Engineer: The target is an Hpt domain-containing protein from Oscillibacter sp., possibly just one domain of it: MTLDQFYRAVGGTAAEAAPRLGGADHALRFLRLFPLDDSFPQLSEALGRGDVQTAFRAAHTLKGVAANLGLERLRALASDMTECLRRGDLSGAQARLAETETAYRRVLAALEELK

The starting binder is a nanobody: QVQLVETGGGLVQAGGSLRLSCVASGGTYRIDAMGWFRQAPGKERDFVAGIDWEDGSTYYQDSVKGRFTISRDNAKNTVYLQMNSLKPEDTAVYYCKAFVRPPTNRSNYQRVWGRGTLVTVSS

Computed backbone of the complex, before any changes:
């Protein structure tokens, strides 16, 4: 799987990652470390226990990480959840969790094949 | 069950060096990535350095770049952190972390933390 095929599979663009990561040839390195990021599991766990503050910080971090890596689909979903949580709308964020998890797992699966 | 054990922490004077080790053990998992995180008193746990297990690509937080080096020994399932030019602000508990997948059912991945090792840098 090429880098272009990877971004098409996950709904993103390498072009948006390159300026933030110091050039296009660095984007792949940052992508390989994405599995170490805890933001999504932290978001999921906090929503499960109704902890709006913790969920907000996790969603906001996930949004930032996804933005830096050019993962536009995941960034947009995380952004929507962040805005729900900013206004205290726990139910709105919970309703978005399944779609966000699908996008997240697609990234992890595509990373396995990028090599 | 994958377990991570860190060693090599201790007390060191500013300007000194330490080398941390983290051994992954516990069966048949494939390591995809490992990294080091640290938590200073009263602060959140922060990323320090990471390494992709397949190709050895490395990544560093800006504050440690040029001073710290992450490396691995695939045969020993071990990740290292060489810390040079240590400063008092590097004082923290250092945690090893791994992302692993079983050889079967690769969607059943796990993130595993070590117990931590204390690094104290005196001025």
């Amino acid at each position: 799987m090429t880098l272009d095929q990877f971004y098409r599979a996950v709904g993103g663009t390498a072009a948006e990652a390159a300026p933030r990561l110091g050039g296009a040839d660095h984007a792949l390195r940052f992508l390989r470390l994405f599995p170490l990021d805890d933001s999504f599991p932290q978001l999921s766990e906090a929503l499960g226990r109704g902890d709006v503050q913790t969920a907000f910080r996790a969603a906001h971090t996930l949004k930032g990480v996804a933005a830096n890596l050019g993962l536009e689909r995941l960034r947009a979903l995380a952004s929507d959840m962040t805005e729900c949580l900013r206004r205290g709308d726990l139910s709105g964020a919970q309703a978005r969790l399944a779609e966000t998890e699908t996008a997240y797992r697609r990234v992890l699966a595509a990373l396995e094949e990028l090599k | 069950q994958v377990q991570l054990v860190e060693t090599g922490g201790g007390l060191v004077q500013a300007g000194g060096s330490l080398r941390l080790s983290c051994v992954a053990s516990g069966g048949t998992y494939r390591i995809d990535a490992m990294g080091w995180f640290r938590q200073a008193p009263g602060k959140e746990r922060d990323f320090v350095a990471g390494i992709d297990w397949e190709d050895g690509s490395t990544y560093y937080q800006d504050s440690v770049k040029g001073r710290f080096t992450i490396s691995r020994d695939n045969a020993k399932n071990t990740v290292y952190l060489q810390m040079n030019s240590l400063k008092p602000e590097d004082t923290a508990v250092y945690y090893c972390k791994a992302f692993v997948r079983p050889p079967t059912n690769r969607s059943n991945y796990q993130r595993v933390w070590g117990r931590g090792t204390l690094v104290t840098v005196s001025s």

Where do they meet?

Analyst: On a mostly helical surface of the target. Its F30, L33, P35, L36 and L108 offer hydrophobic contact, surrounded by charged residues such as R29, R32, D38, R105 and E112. Numbering runs sequentially along each chain, not by an antibody scheme. All structures and binding changes here come from computation, not from experiment.

Engineer: Each trial changes the nanobody and is compared with the best design so far, the reference. What does T58→A in CDR2 do?

Analyst: Predicted affinity increases. Neither threonine nor alanine makes a steady contact with the target, so the contacts don't explain the gain. A58 joins the reference.

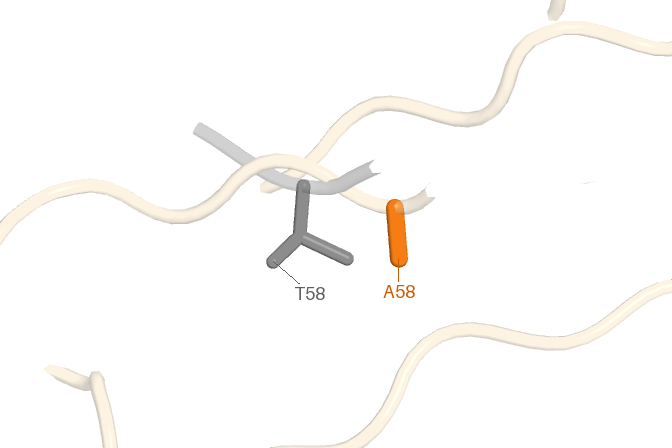
T58→A, with no target residue near enough to draw; close-ups show the old side chain in gray, the new one in orange and target residues in blue. Dashes in these pictures mark polar contacts in a single prediction; the text counts only contacts that most of the models share.

Engineer: And D55→S, in the same loop?

Analyst: Computed binding goes up sharply. The reference's aspartate only grazes the target's R32, as does serine, but the backbone of the binder's A58 gains a hydrogen bond to the target's R29. Removing a charge from this acidic loop may let it settle differently. S55 is carried forward.

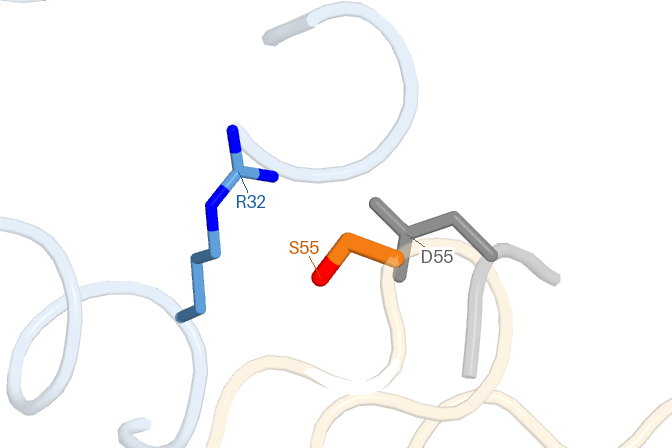
D55→S beside the target's R32.

Engineer: What about R106→P in CDR3?

Analyst: It is predicted to impair binding. Proline still lies against the target's E112 but cannot keep arginine's salt bridge. The binder's A58 and Y59 also lose hold of the target's R29. New salt bridges, from binder R30 to target E112 and binder D52 to target R32, apparently don't compensate. R106 stays.

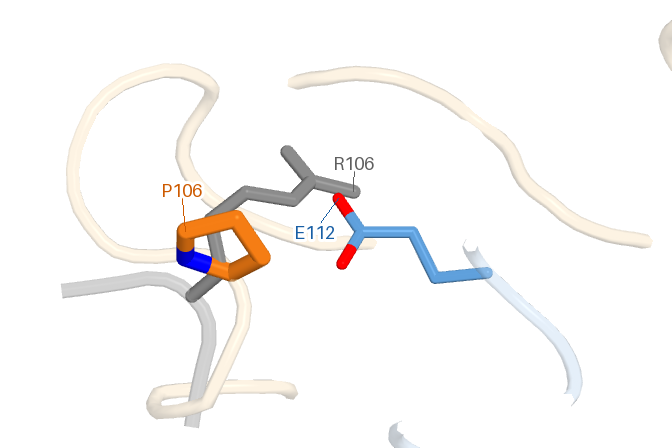
R106→P with the target's E112.

Engineer: How does G50→R in CDR2 fare?

Analyst: Predicted affinity is far lower, and the complex has no reliable placement. The glycine sits just within reach of the target's L33. A long, charged side chain probably finds neither room nor a partner in that hydrophobic spot.

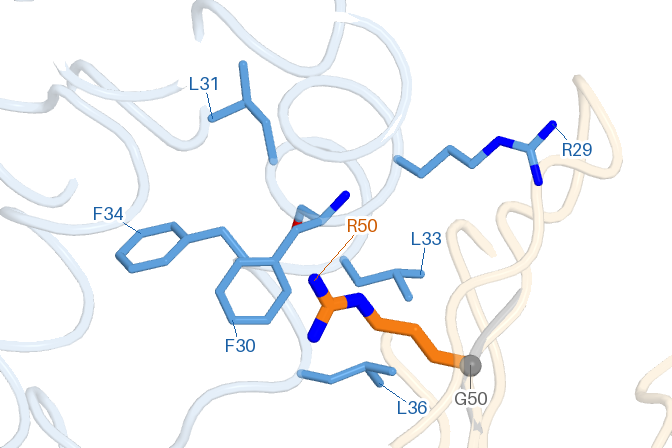
G50→R laid onto the reference's pose, with target residues R29, F30, L31, L33, F34 and L36.

Engineer: What happens with D32→T in CDR1?

Analyst: Computed binding goes down. Both residues only brush the target's E112, and one might expect removing an acid near another acid to help. But the binder's R101 loses its hydrogen bond to the backbone of target L108, and the binder's Y109 comes off target R105. The aspartate may help position CDR3, so it stays.

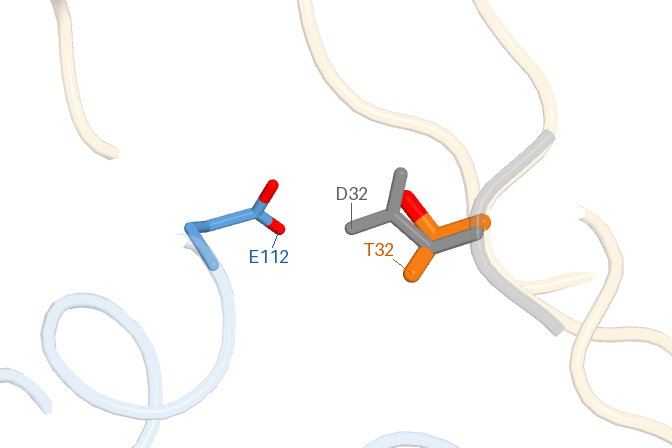
The binder's D32→T near the target's E112.

Engineer: And R101→V in CDR3?

Analyst: That makes a much poorer predicted binder. The arginine rests against the target's E112, forms a salt bridge with it and hydrogen-bonds to the backbone of target L108. Valine's short, nonpolar side chain can make neither polar link, which likely explains why no dependable pose emerges.

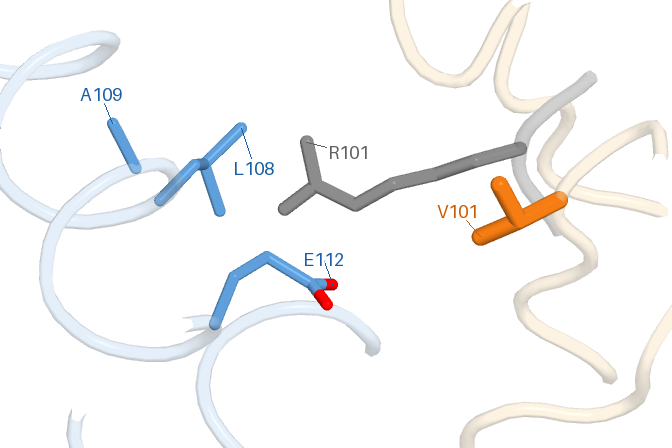
R101→V with the target's L108, A109 and E112.

Engineer: What does Y109→R in CDR3 do?

Analyst: Predicted affinity decreases steeply, leaving the docking uncertain. Tyrosine lies against the target's R105 and L108. Arginine gives up the aromatic ring and would bring a positive charge close to R105, and either could be costly.

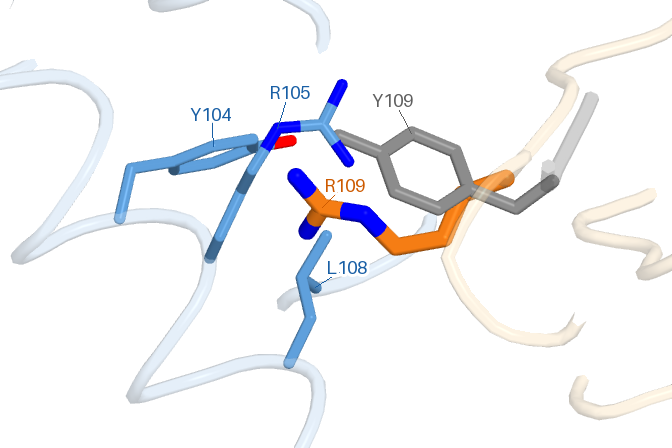
The binder's Y109→R laid onto the reference's pose, with the target's Y104, R105 and L108.

Engineer: How about F99→W, also in CDR3?

Analyst: It is predicted to impair binding severely. Phenylalanine nestles against the target's P35 and L108, whereas the tryptophan variant has no trustworthy pose. Both are aromatic, so I suspect the larger ring system doesn't fit.

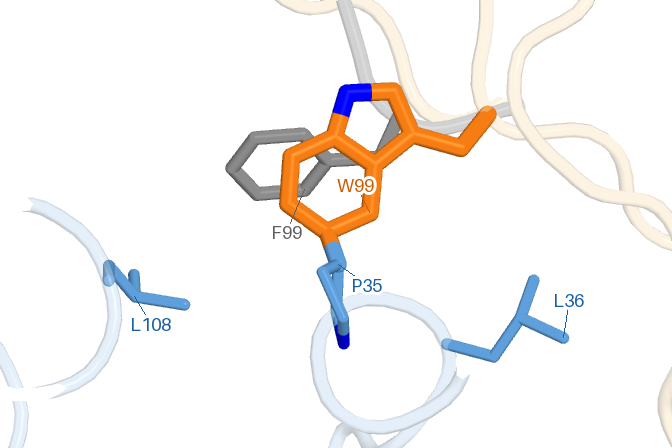
F99→W with the target's P35, L36 and L108.

Engineer: Back at position 109, what about Y109→F?

Analyst: Predicted affinity is lower, though the drop is smaller than with arginine. The ring still contacts the target's R105 and L108, while over in CDR2, A58 and Y59 lose their contacts with target R29. Tyrosine's hydroxyl seems to matter, but the local contacts don't show why. The reference keeps Y109.

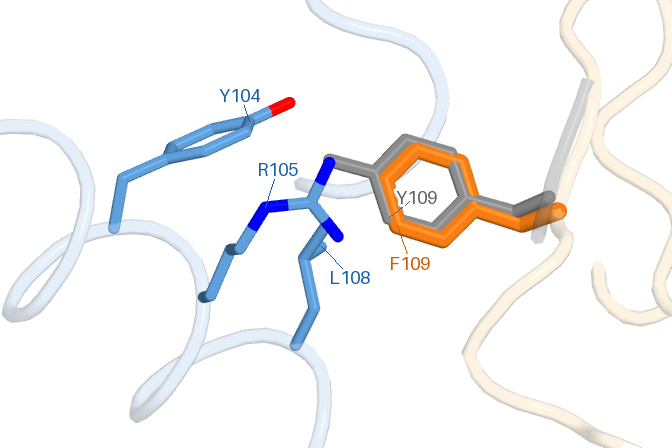
The binder's Y109→F with the target's Y104, R105 and L108.

Engineer: What comes of K97→R in CDR3?

Analyst: Computed binding goes down. Like lysine, arginine leans on the target's L36, hydrogen-bonds to its backbone and forms a salt bridge with target D38. However, the binder's R111 loses its own bridge to D38, and the bond from binder A58 to target R29 disappears. The bulkier arginine may crowd R111 as they share one acid. Lysine stays.

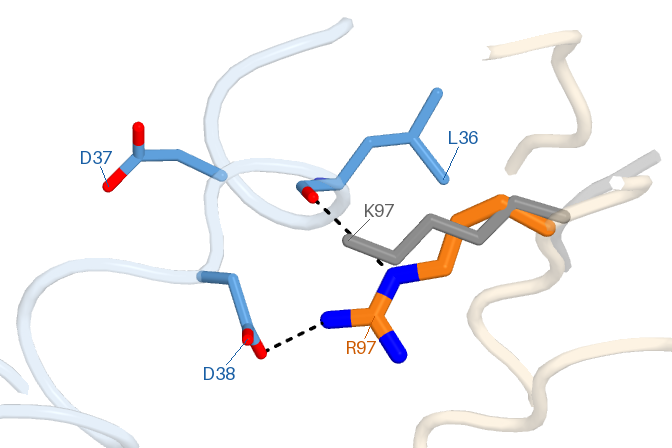
K97→R with the target's L36, D37 and D38.

Engineer: And Y59→M in CDR2?

Analyst: Predicted affinity is essentially unchanged. Methionine keeps tyrosine's packing on the target's R29 and F30 and also reaches target L33, but the neighboring A58 loses its hydrogen bond to R29. Those changes may cancel, and the reference keeps tyrosine.

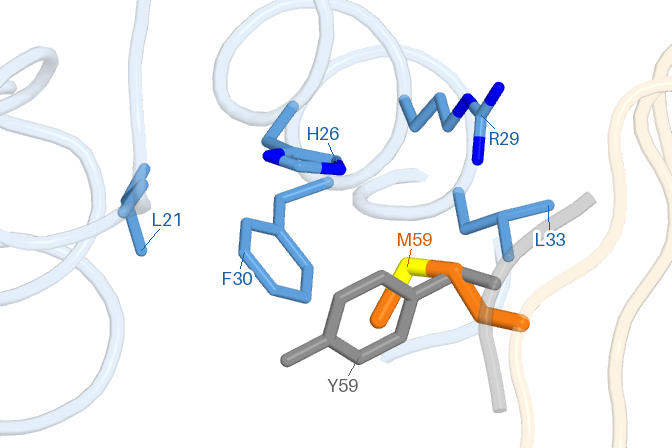
Y59→M with the target's L21, H26, R29, F30 and L33.

Engineer: What does F99→D do?

Analyst: Predicted affinity falls a long way, and no convincing complex forms. Aspartate replaces the ring against the target's P35 and L108 with a small charged group. That would sacrifice hydrophobic contact and put a charge in nonpolar surroundings.

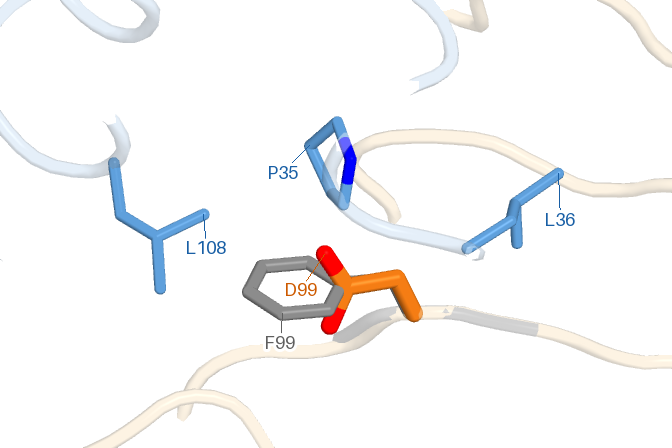
F99→D laid onto the reference's pose, with the target's P35, L36 and L108.

Engineer: And F99→I?

Analyst: This is also a far poorer predicted binder, with no settled pose. Isoleucine is hydrophobic, but shorter and branched, so it may not span the target's P35 and L108 as a flat ring does. Taken with tryptophan and aspartate, it suggests that the position needs phenylalanine's size and shape as well as its nonpolar character.

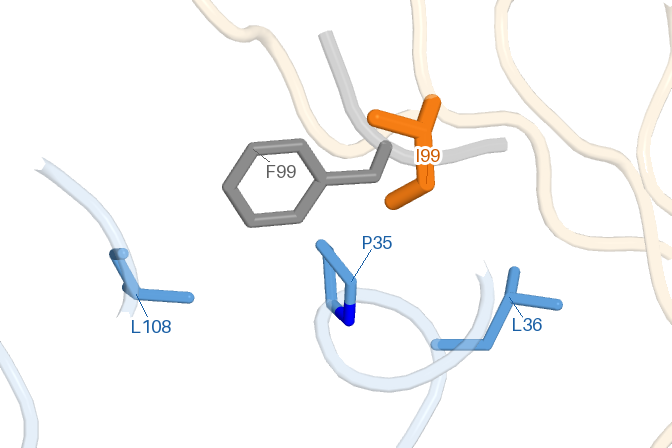
F99→I with the target's P35, L36 and L108.

Engineer: How does R111→F in CDR3 turn out?

Analyst: Computed binding drops heavily. The arginine hydrogen-bonds to the target's Y104 and to the backbone of its P35 and D37, and forms a salt bridge with its D38. Phenylalanine's side chain can do none of that, and the variant can't be placed with confidence.

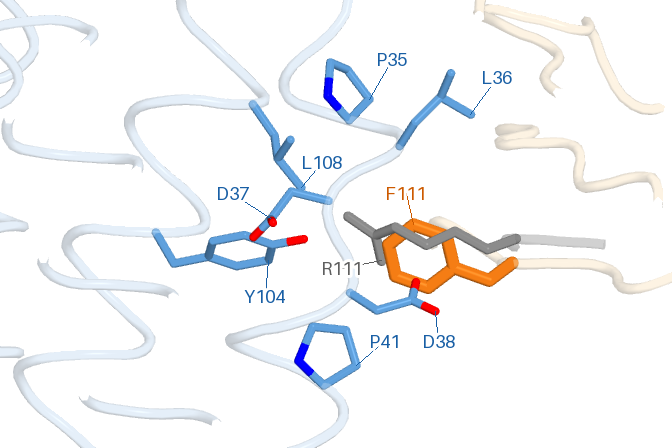
R111→F with the target's P35, L36, D37, D38, P41, Y104 and L108.

Engineer: What about R111→Y?

Analyst: Again predicted affinity is much lower, and the pose is unresolved. Tyrosine offers a hydroxyl but no positive charge for the target's D38. This site appears to need arginine's guanidinium group, which pairs with an acid while donating hydrogen bonds in several directions.

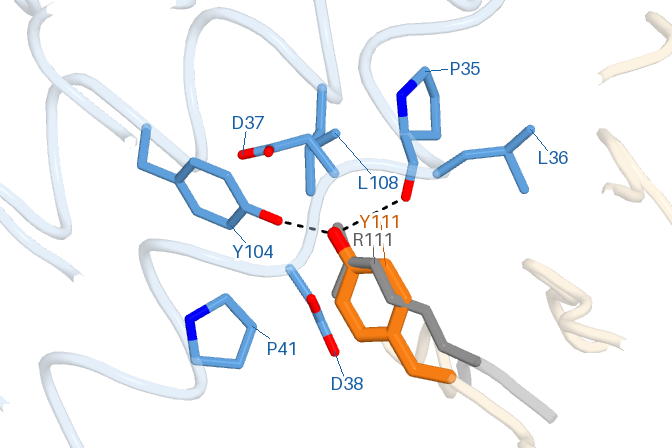
R111→Y with the target's P35, L36, D37, D38, P41, Y104 and L108.

Engineer: What happens with S57→L in CDR2?

Analyst: Computed binding holds about level. Serine just skims the target's R29, and leucine skims both that and target R32. The extra hydrophobic bulk seems to find little to lie against at this edge of the site. S57 stays.

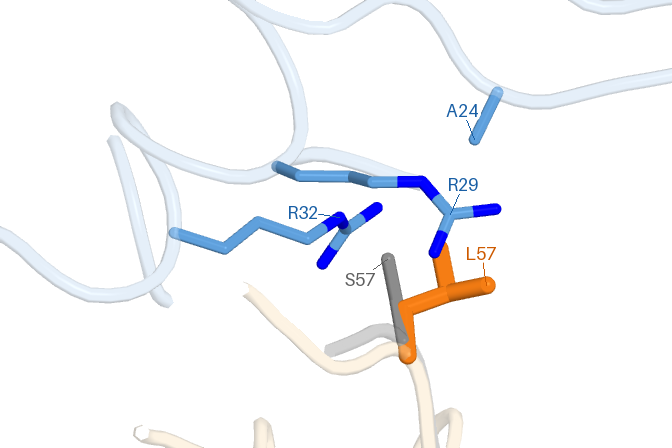
S57→L with the target's A24, R29 and R32.

Engineer: And A33→G in CDR1?

Analyst: Predicted affinity decreases greatly, with no reliable binding arrangement. Alanine's methyl group touches the target's L36. Glycine removes that contact and makes the backbone more flexible, and either change could be responsible.

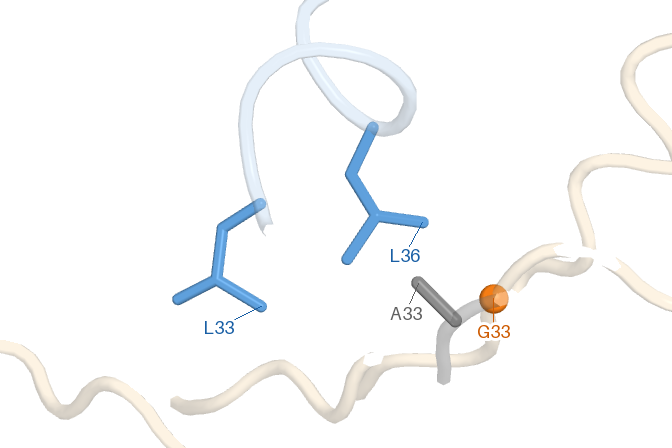
The binder's A33→G with the target's L33 and L36.

Engineer: What does Y109→Q do?

Analyst: It is predicted to impair binding badly, and the complex becomes uncertain. Glutamine can form hydrogen bonds but has no broad face to lay on the target's R105 and L108. Since arginine fares similarly and phenylalanine loses less, the aromatic ring is probably the main requirement.

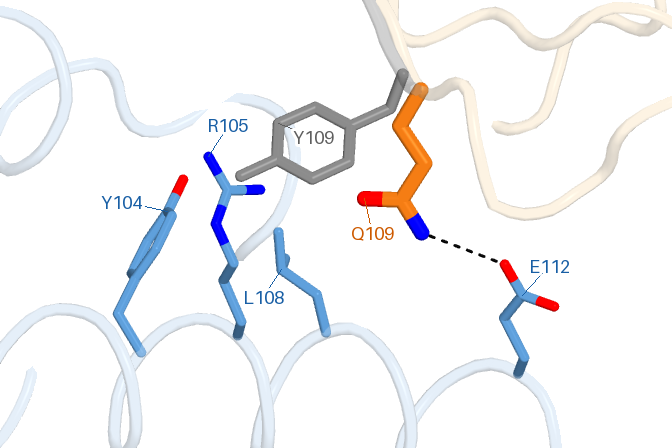
The binder's Y109→Q with the target's Y104, R105, L108 and E112.

Engineer: How about A33→V?

Analyst: Predicted affinity is higher. Where alanine meets only the target's L36, valine also reaches its L33 and P35. The binder's framework residue F47 now contacts target L33 too, and binder D52 gains a salt bridge with target R32. Given the glycine result, this position seems to benefit from filling the space over the hydrophobic patch. V33 enters the reference.

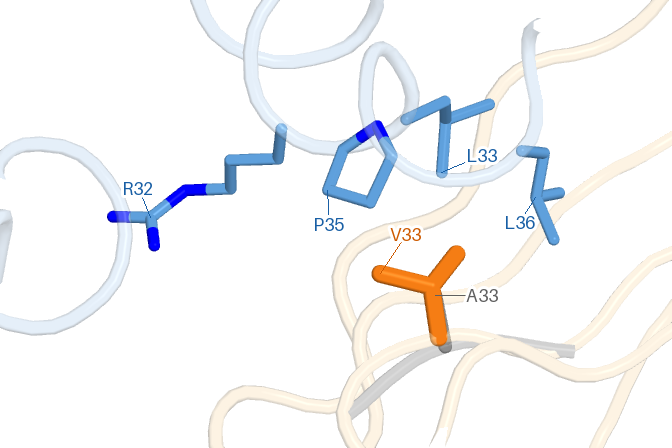
The binder's A33→V with the target's R32, L33, P35 and L36.

Engineer: Which design comes out best overall?

Analyst: The one combining T58→A, D55→S and A33→V. Its modelled interface is confident, and its predicted affinity is far higher than that of the starting nanobody.

Its sequence is: QVQLVETGGGLVQAGGSLRLSCVASGGTYRIDVMGWFRQAPGKERDFVAGIDWESGSAYYQDSVKGRFTISRDNAKNTVYLQMNSLKPEDTAVYYCKAFVRPPTNRSNYQRVWGRGTLVTVSS

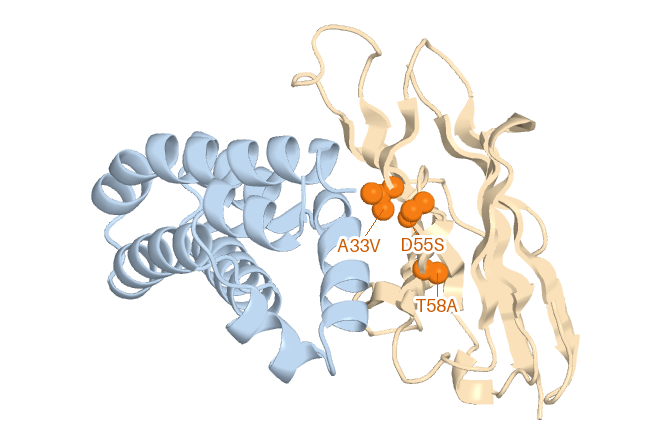
The whole final complex, with the target in pale blue, the binder in pale orange and side chains that differ from the start as orange spheres.

Engineer: So what does this target want from a binder?

Analyst: The predictions favor closely fitted hydrophobic side chains over the target's L33, P35, L36 and L108. On the binder, that means valine at 33, phenylalanine at 99 and an aromatic ring at 109, preferably tyrosine, with framework F37 and F47 adding contact.

Around that core, they favor positive charges facing the target's acids: the binder's K97 and R111 at D38, and its R101 and R106 at E112. K97, R101 and R111 also hydrogen-bond to the target's backbone.

In CDR2, they favor serine at 55 and alanine at 58, with D52 paired to the target's R32. Positions 57 and 59 tolerate the substitutions tried, without gain.

They argue against arginine in place of the binder's G50, glycine at 33, threonine in place of its D32, and uncharged replacements for the CDR3 arginines at 101, 106 and 111. Even conservative swaps at 97, 99 and 109 lower predicted affinity, so a side chain's exact shape appears to matter alongside its chemical class.